The target is the bacterial ribosomal silencing factor RsfS.

Target sequence: MEERELLRKIIGLLDDKKGEDIVAFKINEVSSLADYILICTANSEVHARALAETLIEEMKKKGVSYIAVEGKENSQWICVDYGEIIVHIMTAASREFYHLESIWGACEKITSESIDVGK

Starting antibody Fv (numbered sequentially per chain; H: marks heavy, L: light, and target residues have no prefix): VH: QVQLVQSGAEVKKPGASVKVSCKASGYTSTRYIMNWMRQAPGQGLEWMGWIYSKSGITKYADKFQGRVTFTLDTSISTAYMELSRLRSDDTAVYYCARQETSSLAFAYWGQGTLVTVSS VL: DVVMTQSPLSLPVTLGQPASISCRSSQSLYNRFLGNLLHWYLQKPGQSPQLLIYKASNRFSGVPDRFSGSGSGTDFTLKISRVEAEDVGVYYCMQSFDPKLTFGQGTKLEIK

Co-folded model of the target and the binder:
């Protein structure tokens, strides 16, 4: 599956389960970490855990397995690593505290509204 | 030039409250996390908590939970720390510092506010 | 809470000699996206704390190159290659890995 298509599916899953402020950054030109970093806000730690669990289950049904999951025990910031796409599920407080987005501020930004525009 | 200017020294009796102000100037962003620390005479630095300017979300150190309140007046770029039910062991210098977005460290500190609690 | 333990707590040093301060955390401070979220401050007598080193090893602007930081995970070191009189004060490590920030106890550096 192409990374862009995989990204669209992940955004859709998180949006369907009420993930908020979903944004992705195309980082492949400036980093070897991944092709995309995706950040999603959860309204609570319980919601963050549920989003991560749903994502993992639904992606497994599509034949896509994660490489690593971090942060389950302190669900304020959960990271689901799919290799080319790294998914961050964060509470609002954690998202603002860490300013993870500022690292990638110069990169192409993709949102749930813009993912279907393509390029 | 970045600067944090705190209100002047205060003398309080046990059981009273104190409100220390911290005015920021020279910053371009209105989105920030303001931290509060204190230092009793001859003692080390102690983190009291932080407040996020956009949402008003706070995190308090457990020791101060229930006695401390952080507020903001963003129209005048000023943060406030109020500590209630003062005791003599609350005598300390109180500091504000803004968290830097990229380093997550405190590059600039206020000058400190001495609060003396005595009967 | 993340516990930060500094050693030594008191550090008498002869002028011109090296100095080394250790800081250990009760859990790893490493994040693969943000680095090591451990910072060093110097509080000179009668002054507010000043940032020396951020993210374990990065000198803040204006800090002399005789100061260096190293370490990763749970064990961190601040080194001063040649102590000068202006280096007198209390050194603190601080973690910002957890949103409940914590400081070490401080290390008082004095010239003997």
């Amino acid at each position: 599956m192409e990374e862009r298509e995989l990204l669209r599916k992940i955004i859709g899953l998180l949006d369907d389960k009420k993930g908020e402020d979903i944004v992705a950054f195309k980082i492949n030109e400036v980093s070897s970490l991944a092709d995309y970093i995706l950040i999603c806000t959860a309204n609570s730690e319980v919601h963050a855990r549920a989003l991560a669990e749903t994502l993992i289950e639904e992606m497994k049904k599509k034949g896509v397995s994660y490489i690593a999951v971090e942060g389950k025990e302190n669900s304020q910031w959960i990271c689901v690593d799919y290799g080319e796409i790294i998914v961050h599920i964060m509470t609002a407080a954690s998202r603002e505290f860490y300013h993870l987005e500022s690292i990638w501020g110069a990169c192409e930004k993709i949102t749930s509204e813009s993912i279907d525009v393509g390029k | 030039q970045v600067q944090l200017v705190q209100s002047g020294a205060e003398v309080k009796k046990p059981g009273a409250s104190v409100k220390v102000s911290c005015k920021a100037s020279g910053y371009t962003s209105t989105r920030y996390i303001m931290n509060w620390m204190r230092q009793a005479p001859g003692q080390g630095l102690e983190w009291m908590g932080w407040i996020y300017s956009k949402s008003g979300i706070t995190k308090y150190a457990d020791k101060f939970q229930g006695r401390v309140t952080f507020t903001l007046d963003t129209s005048i770029s000023t943060a406030y720390m109020e500590l209630s039910r003062l005791r003599s062991d609350d005598t300390a210098v109180y500091y504000c510092a803004r968290q830097e977005t990229s380093s997550l460290a405190f590059a600039y500190w206020g000058q400190g506010t001495l609060v003396t609690v005595s009967s | 809470d993340v516990v930060m333990t500094q050693s030594p707590l008191s550090l008498p040093v002869t002028l011109g000699q090296p100095a080394s301060i250790s800081c250990r955390s009760s859990q790893s401070l490493y994040n693969r996206f943000l680095g090591n979220l451990l910072h060093w401050y110097l509080q000179k007598p009668g002054q507010s704390p000043q940032l020396l080193i951020y993210k374990a090893s990065n000198r803040f602007s204006g800090v002399p190159d005789r100061f260096s930081g190293s370490g990763s995970g749970t064990d961190f070191t601040l080194k001063i290659s040649r102590v000068e009189a202006e280096d007198v004060g209390v050194y603190y490590c601080m973690q910002s890995f957890d949103p409940k920030l914590t400081f070490g106890q401080g290390t008082k550096l004095e010239i003997k």

Every structure and binding outcome here comes from computation rather than experiment.

Would you expect H:arginine 31 to tyrosine, together with L:proline 99 to glutamate, to loosen this binder's hold on the target?

Result: No, the predicted hold tightens, and this variant becomes the parent sequence. L:Glu99 keeps proline's contacts with Phe97 and Tyr98 and adds a hydrogen bond to Ser94. H:Tyr31 grazes Glu96, where arginine had no steady partner. Neither substitution can be credited alone.

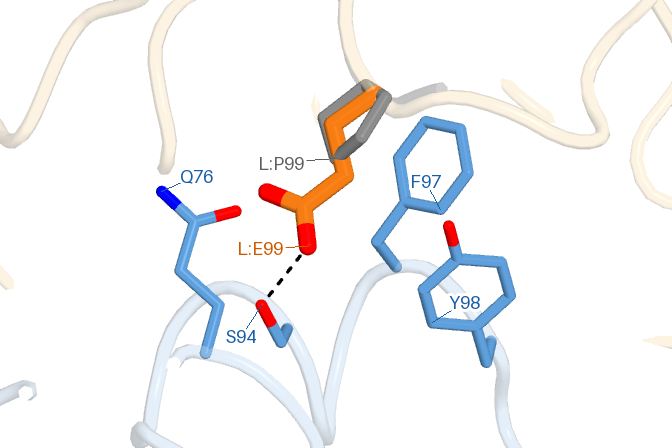
L:proline 99 to glutamate, with the old side chain gray, the new one orange, and target Gln76, Ser94, Phe97 and Tyr98 blue. Dashes in these pictures mark polar contacts in a single prediction; a bond that most other predictions lack is treated as absent in the text.

Can I order L:arginine 32 to asparagine without worrying about losing binding?

Result: No, binding is predicted to drop. Arginine forms a salt bridge with Asp81, whereas the shorter, neutral asparagine only brushes Glu70. Losing the charge pair probably explains the decline, and arginine stays.

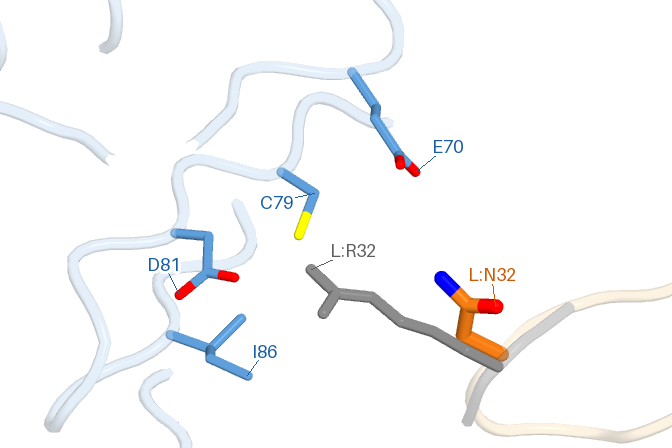
L:arginine 32 to asparagine, near Glu70 and Asp81.

Does L:asparagine 31 to phenylalanine, with L:leucine 37 to tyrosine, strengthen or weaken the complex?

Result: It greatly weakens the modelled complex and is dropped. In the parent sequence, L:Asn31 just reaches Trp77 and L:Leu37 has no lasting target contact. The variant cannot be placed reliably, so contacts cannot show which new ring is responsible.

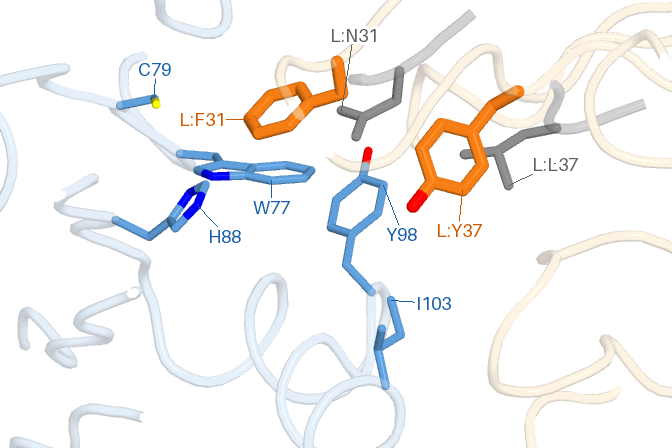
L:asparagine 31 to phenylalanine and L:leucine 37 to tyrosine, with Trp77, His88 and Tyr98.

Would you expect H:tyrosine 52 to lysine, with L:phenylalanine 33 to tyrosine, to loosen the hold?

Result: Yes, the predicted hold loosens sharply, and neither is kept. H:Tyr52 rests against Ala93 and Glu96, while L:Phe33 nestles among Leu33, Cys79, Ile86 and His88. The variant has no dependable binding geometry, and either substitution could be the cause.

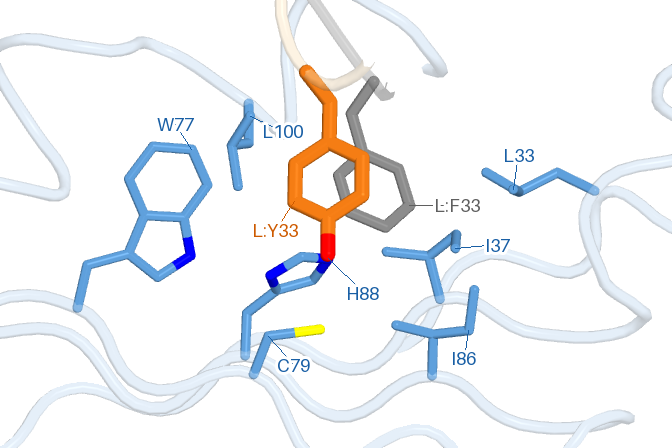
L:phenylalanine 33 to tyrosine, among target Leu33, Cys79, Ile86 and His88.

Can I order L:phenylalanine 97 to methionine without losing binding?

Result: Yes, predicted binding holds steady, and the parent sequence is retained. Both residues hydrogen-bond to Tyr98 through their own backbone, which may explain the tolerance. L:Leu34 loses touch with Ile103 at no evident cost.

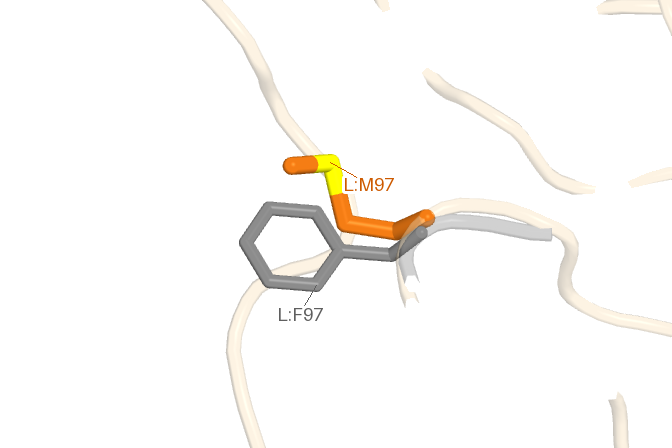
L:phenylalanine 97 to methionine, with no target residue close enough to draw.

Does H:tyrosine 52 to lysine alone strengthen or weaken the complex?

Result: It severely weakens the predicted complex, again leaving no trustworthy placement, so it is discarded. Lysine might seem a natural partner for Glu96, but a flexible, charged chain apparently cannot replace the ring's packing there and on Ala93. This substitution suffices to explain the earlier pair's loss, leaving the effect of L:Tyr33 unknown.

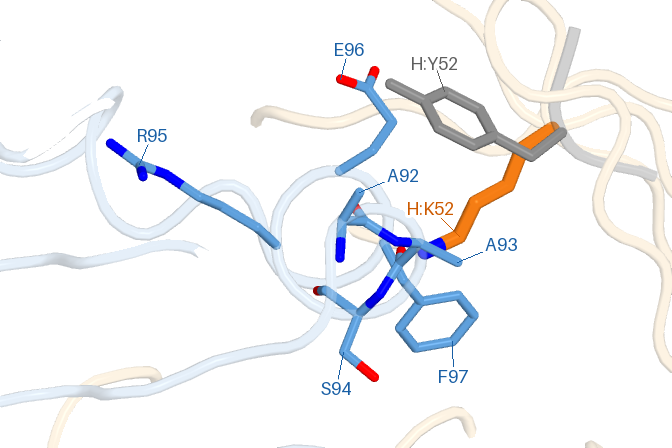
H:tyrosine 52 to lysine, laid onto the parent sequence's pose beside Ala93, Glu96 and Phe97.

Would you expect H:glutamine 99 to isoleucine to loosen the hold?

Result: No, the computed hold is about the same, and glutamine stays. Isoleucine gives up the hydrogen bond to the backbone of Phe97 but still lies against that residue, suggesting the bond is dispensable. Phe97 also trades contact with H:Trp50 for contact with L:Ser96.

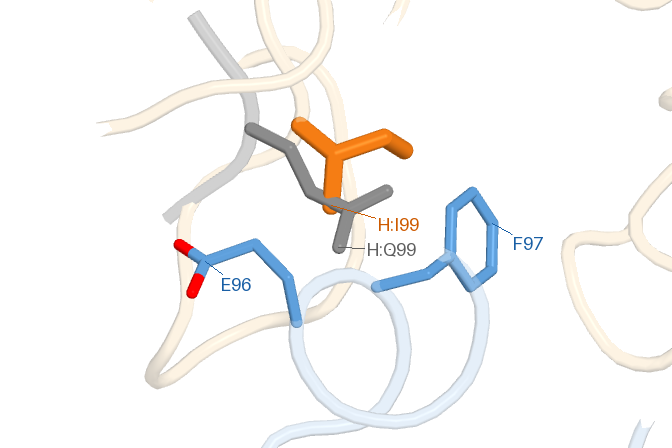
H:glutamine 99 to isoleucine, beside Glu96 and Phe97.

Can I order L:glutamate 99 to threonine without sacrificing binding?

Result: Yes, binding is expected to stay level, so the parent sequence stands. Threonine hydrogen-bonds to Gln76 in place of Ser94 and still meets Phe97 and Tyr98. Neither the negative charge nor that particular bond seems essential.

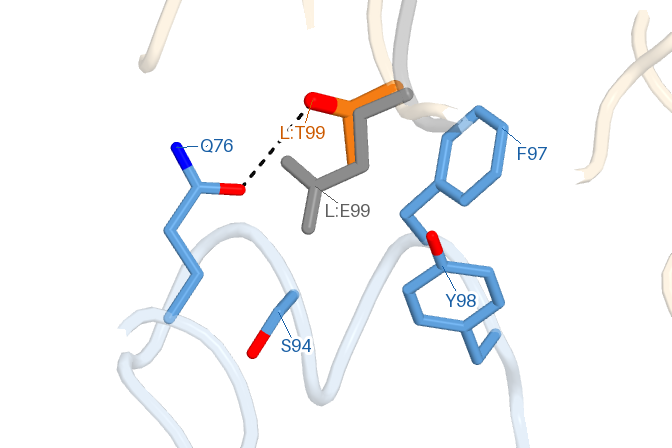
L:glutamate 99 to threonine, with Gln76, Ser94, Phe97 and Tyr98.

Does H:isoleucine 33 to tyrosine strengthen or weaken the complex?

Result: It weakens the modelled complex greatly and is rejected. Tyrosine keeps isoleucine's contacts with Glu96 and Phe97 and adds a hydrogen bond to the Phe97 backbone. However, H:Gln99 loses its own bond to that backbone, and H:Trp50 and H:Tyr52 part from Ala93. The larger ring may displace its neighbours, though gains elsewhere make so large a drop hard to explain.

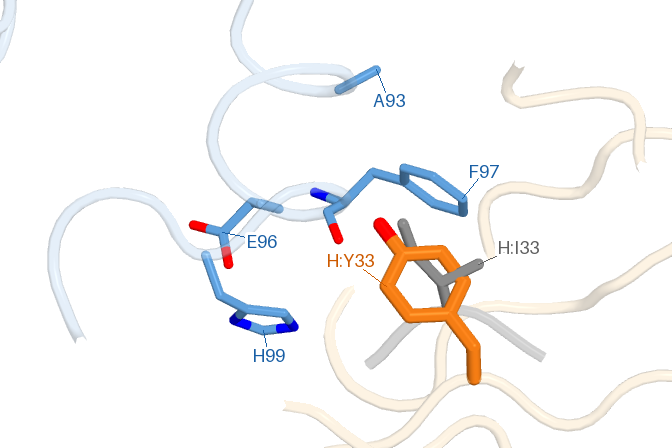
H:isoleucine 33 to tyrosine, near Ala93, Glu96 and Phe97.

Would you expect H:serine 102 to glutamate to loosen the hold?

Result: No, the predicted hold is essentially unchanged, and serine remains. Serine has no consistent partner, and glutamate only skims the target's Ser102, so the added charge probably lies too far out to matter.

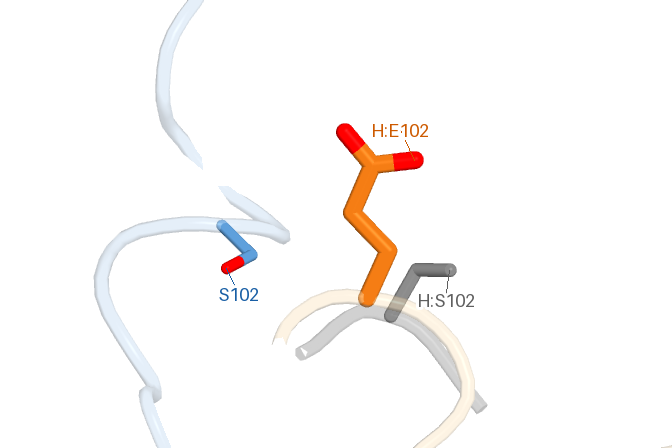
H:serine 102 to glutamate, beside the target's Ser102.

Can I order L:phenylalanine 97 to tyrosine without worrying about binding?

Result: Yes, computed binding holds steady, though the substitution is not carried forward. The backbone bond to Tyr98 persists and the added hydroxyl finds no target partner. As with methionine, the main chain appears to do the work.

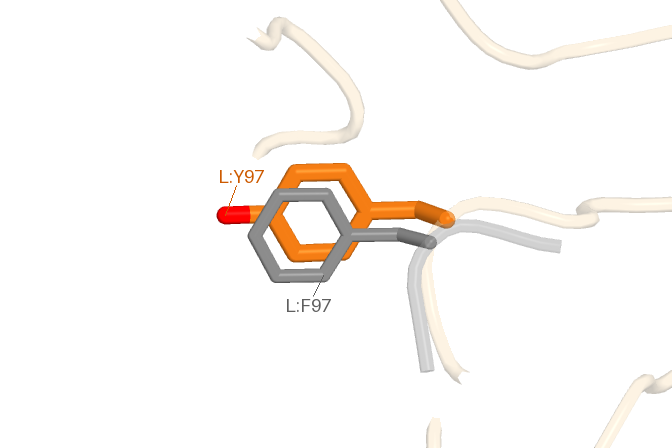
L:phenylalanine 97 to tyrosine, with no target residue near enough to show.

Does L:glutamate 99 to methionine strengthen or weaken the complex?

Result: It strengthens the predicted complex and joins the parent sequence. Methionine forfeits the hydrogen bond to Ser94 but still touches Ser94, Phe97 and Tyr98, and now reaches Gln76 and Ala93. A long, nonpolar chain plausibly fits this partly aromatic surface better than a carboxylate. Elsewhere, H:Ser55 gains a hydrogen bond to Glu96 and H:Ile57 meets Ala92.

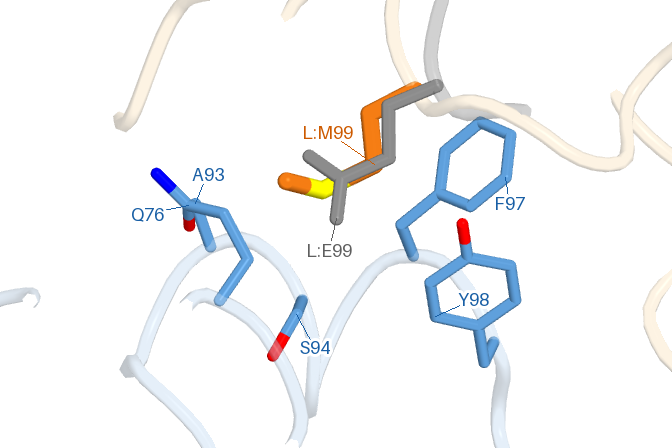
L:glutamate 99 to methionine, with Gln76, Ala93, Ser94, Phe97 and Tyr98.

Would you expect L:methionine 99 to asparagine to loosen the hold?

Result: Yes, the modelled hold loosens, and methionine is kept. Asparagine hydrogen-bonds to Gln76 and retains Phe97 but lets go of Ala93, Ser94 and Tyr98. The polar bond seems a poor trade for broad packing.

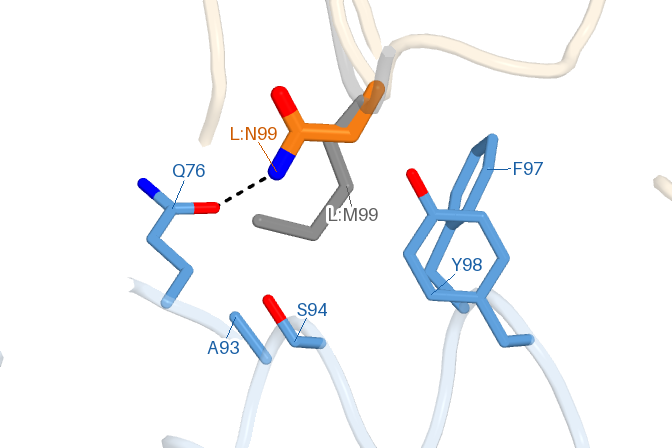
L:methionine 99 to asparagine, with Gln76, Ala93, Ser94, Phe97 and Tyr98.

Can I order H:tyrosine 52 to leucine without losing binding?

Result: Yes, binding is predicted to improve, making this the new parent sequence. Tyrosine by now leans only on Glu96, whereas leucine contacts Ala93, Glu96 and Phe97. The backbones of H:Lys54 and H:Ser55 also gain hydrogen bonds to Glu96. The smaller hydrophobic side chain may let the loop settle against the target helix, outweighing losses such as H:Leu104's contact with Tyr98.

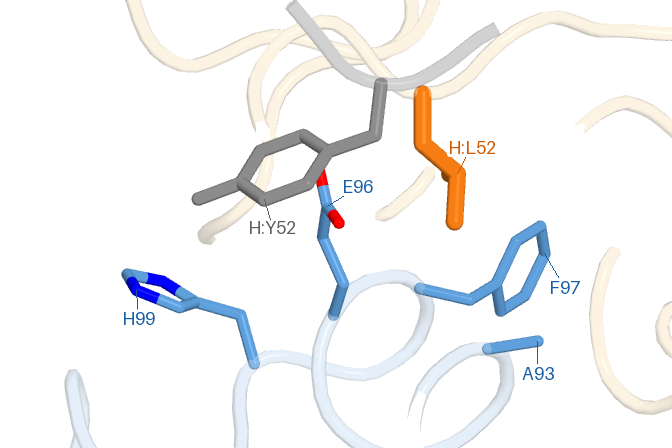
H:tyrosine 52 to leucine, beside Ala93, Glu96 and Phe97.

Does H:leucine 52 to asparagine strengthen or weaken the complex?

Result: It weakens the computed complex, so leucine stays. Asparagine hydrogen-bonds to Glu96, but leucine's packing disappears, along with the backbone bonds from H:Lys54 and H:Ser55. Since the two side chains are similar in size, nonpolar character probably matters as well as compactness.

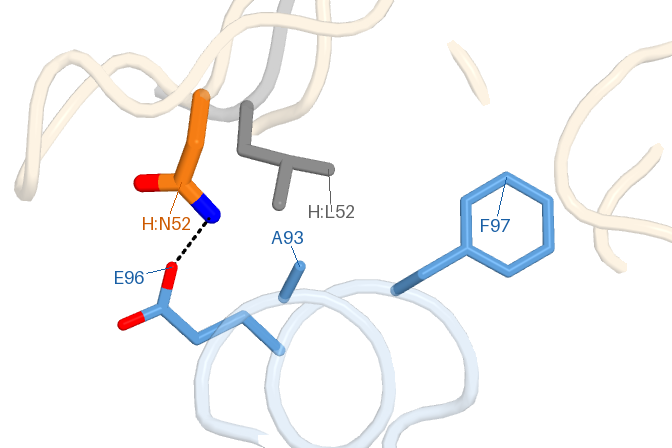
H:leucine 52 to asparagine, beside Ala93, Glu96 and Phe97.

Which design comes out best overall?

It carries H:Tyr31, H:Leu52 and L:Met99, has a confidently modelled interface, and is predicted to bind far better than the start.

Final sequence: VH: QVQLVQSGAEVKKPGASVKVSCKASGYTSTYYIMNWMRQAPGQGLEWMGWILSKSGITKYADKFQGRVTFTLDTSISTAYMELSRLRSDDTAVYYCARQETSSLAFAYWGQGTLVTVSS VL: DVVMTQSPLSLPVTLGQPASISCRSSQSLYNRFLGNLLHWYLQKPGQSPQLLIYKASNRFSGVPDRFSGSGSGTDFTLKISRVEAEDVGVYYCMQSFDMKLTFGQGTKLEIK

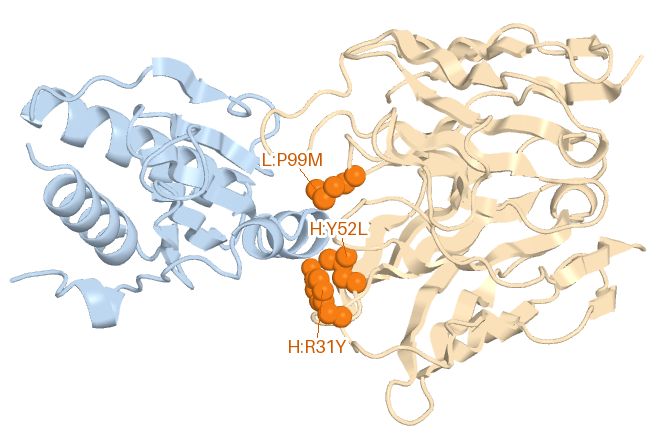
The final complex, with the target pale blue, the binder pale orange, and side chains that differ from the start as orange spheres.

What does this target want from a binder?

The predictions favor nonpolar packing along the largely helical stretch from Ala92 to Tyr98. That means a compact hydrophobic residue like H:Leu52 and a long, flexible one like L:Met99, joining H:Ile33, H:Trp50 and L:Leu101 around Phe97, while the heavy-chain loops hydrogen-bond to Glu96. They also favor keeping the positive L:Arg32 opposite Asp81. Beside it, L:Phe33 and L:Leu34 cover a largely hydrophobic patch that includes Trp77 and Ile86, although no variant isolates their contribution.

Predicted binding tolerates the substitutions tried at L:Phe97, H:Gln99 and H:Ser102. The changes to avoid are lysine or asparagine at H:52, tyrosine at H:33, asparagine at L:32 or L:99, and paired aromatic rings at L:31 and L:37. In these models, a new hydrogen bond seldom repays the loss of well-fitted packing.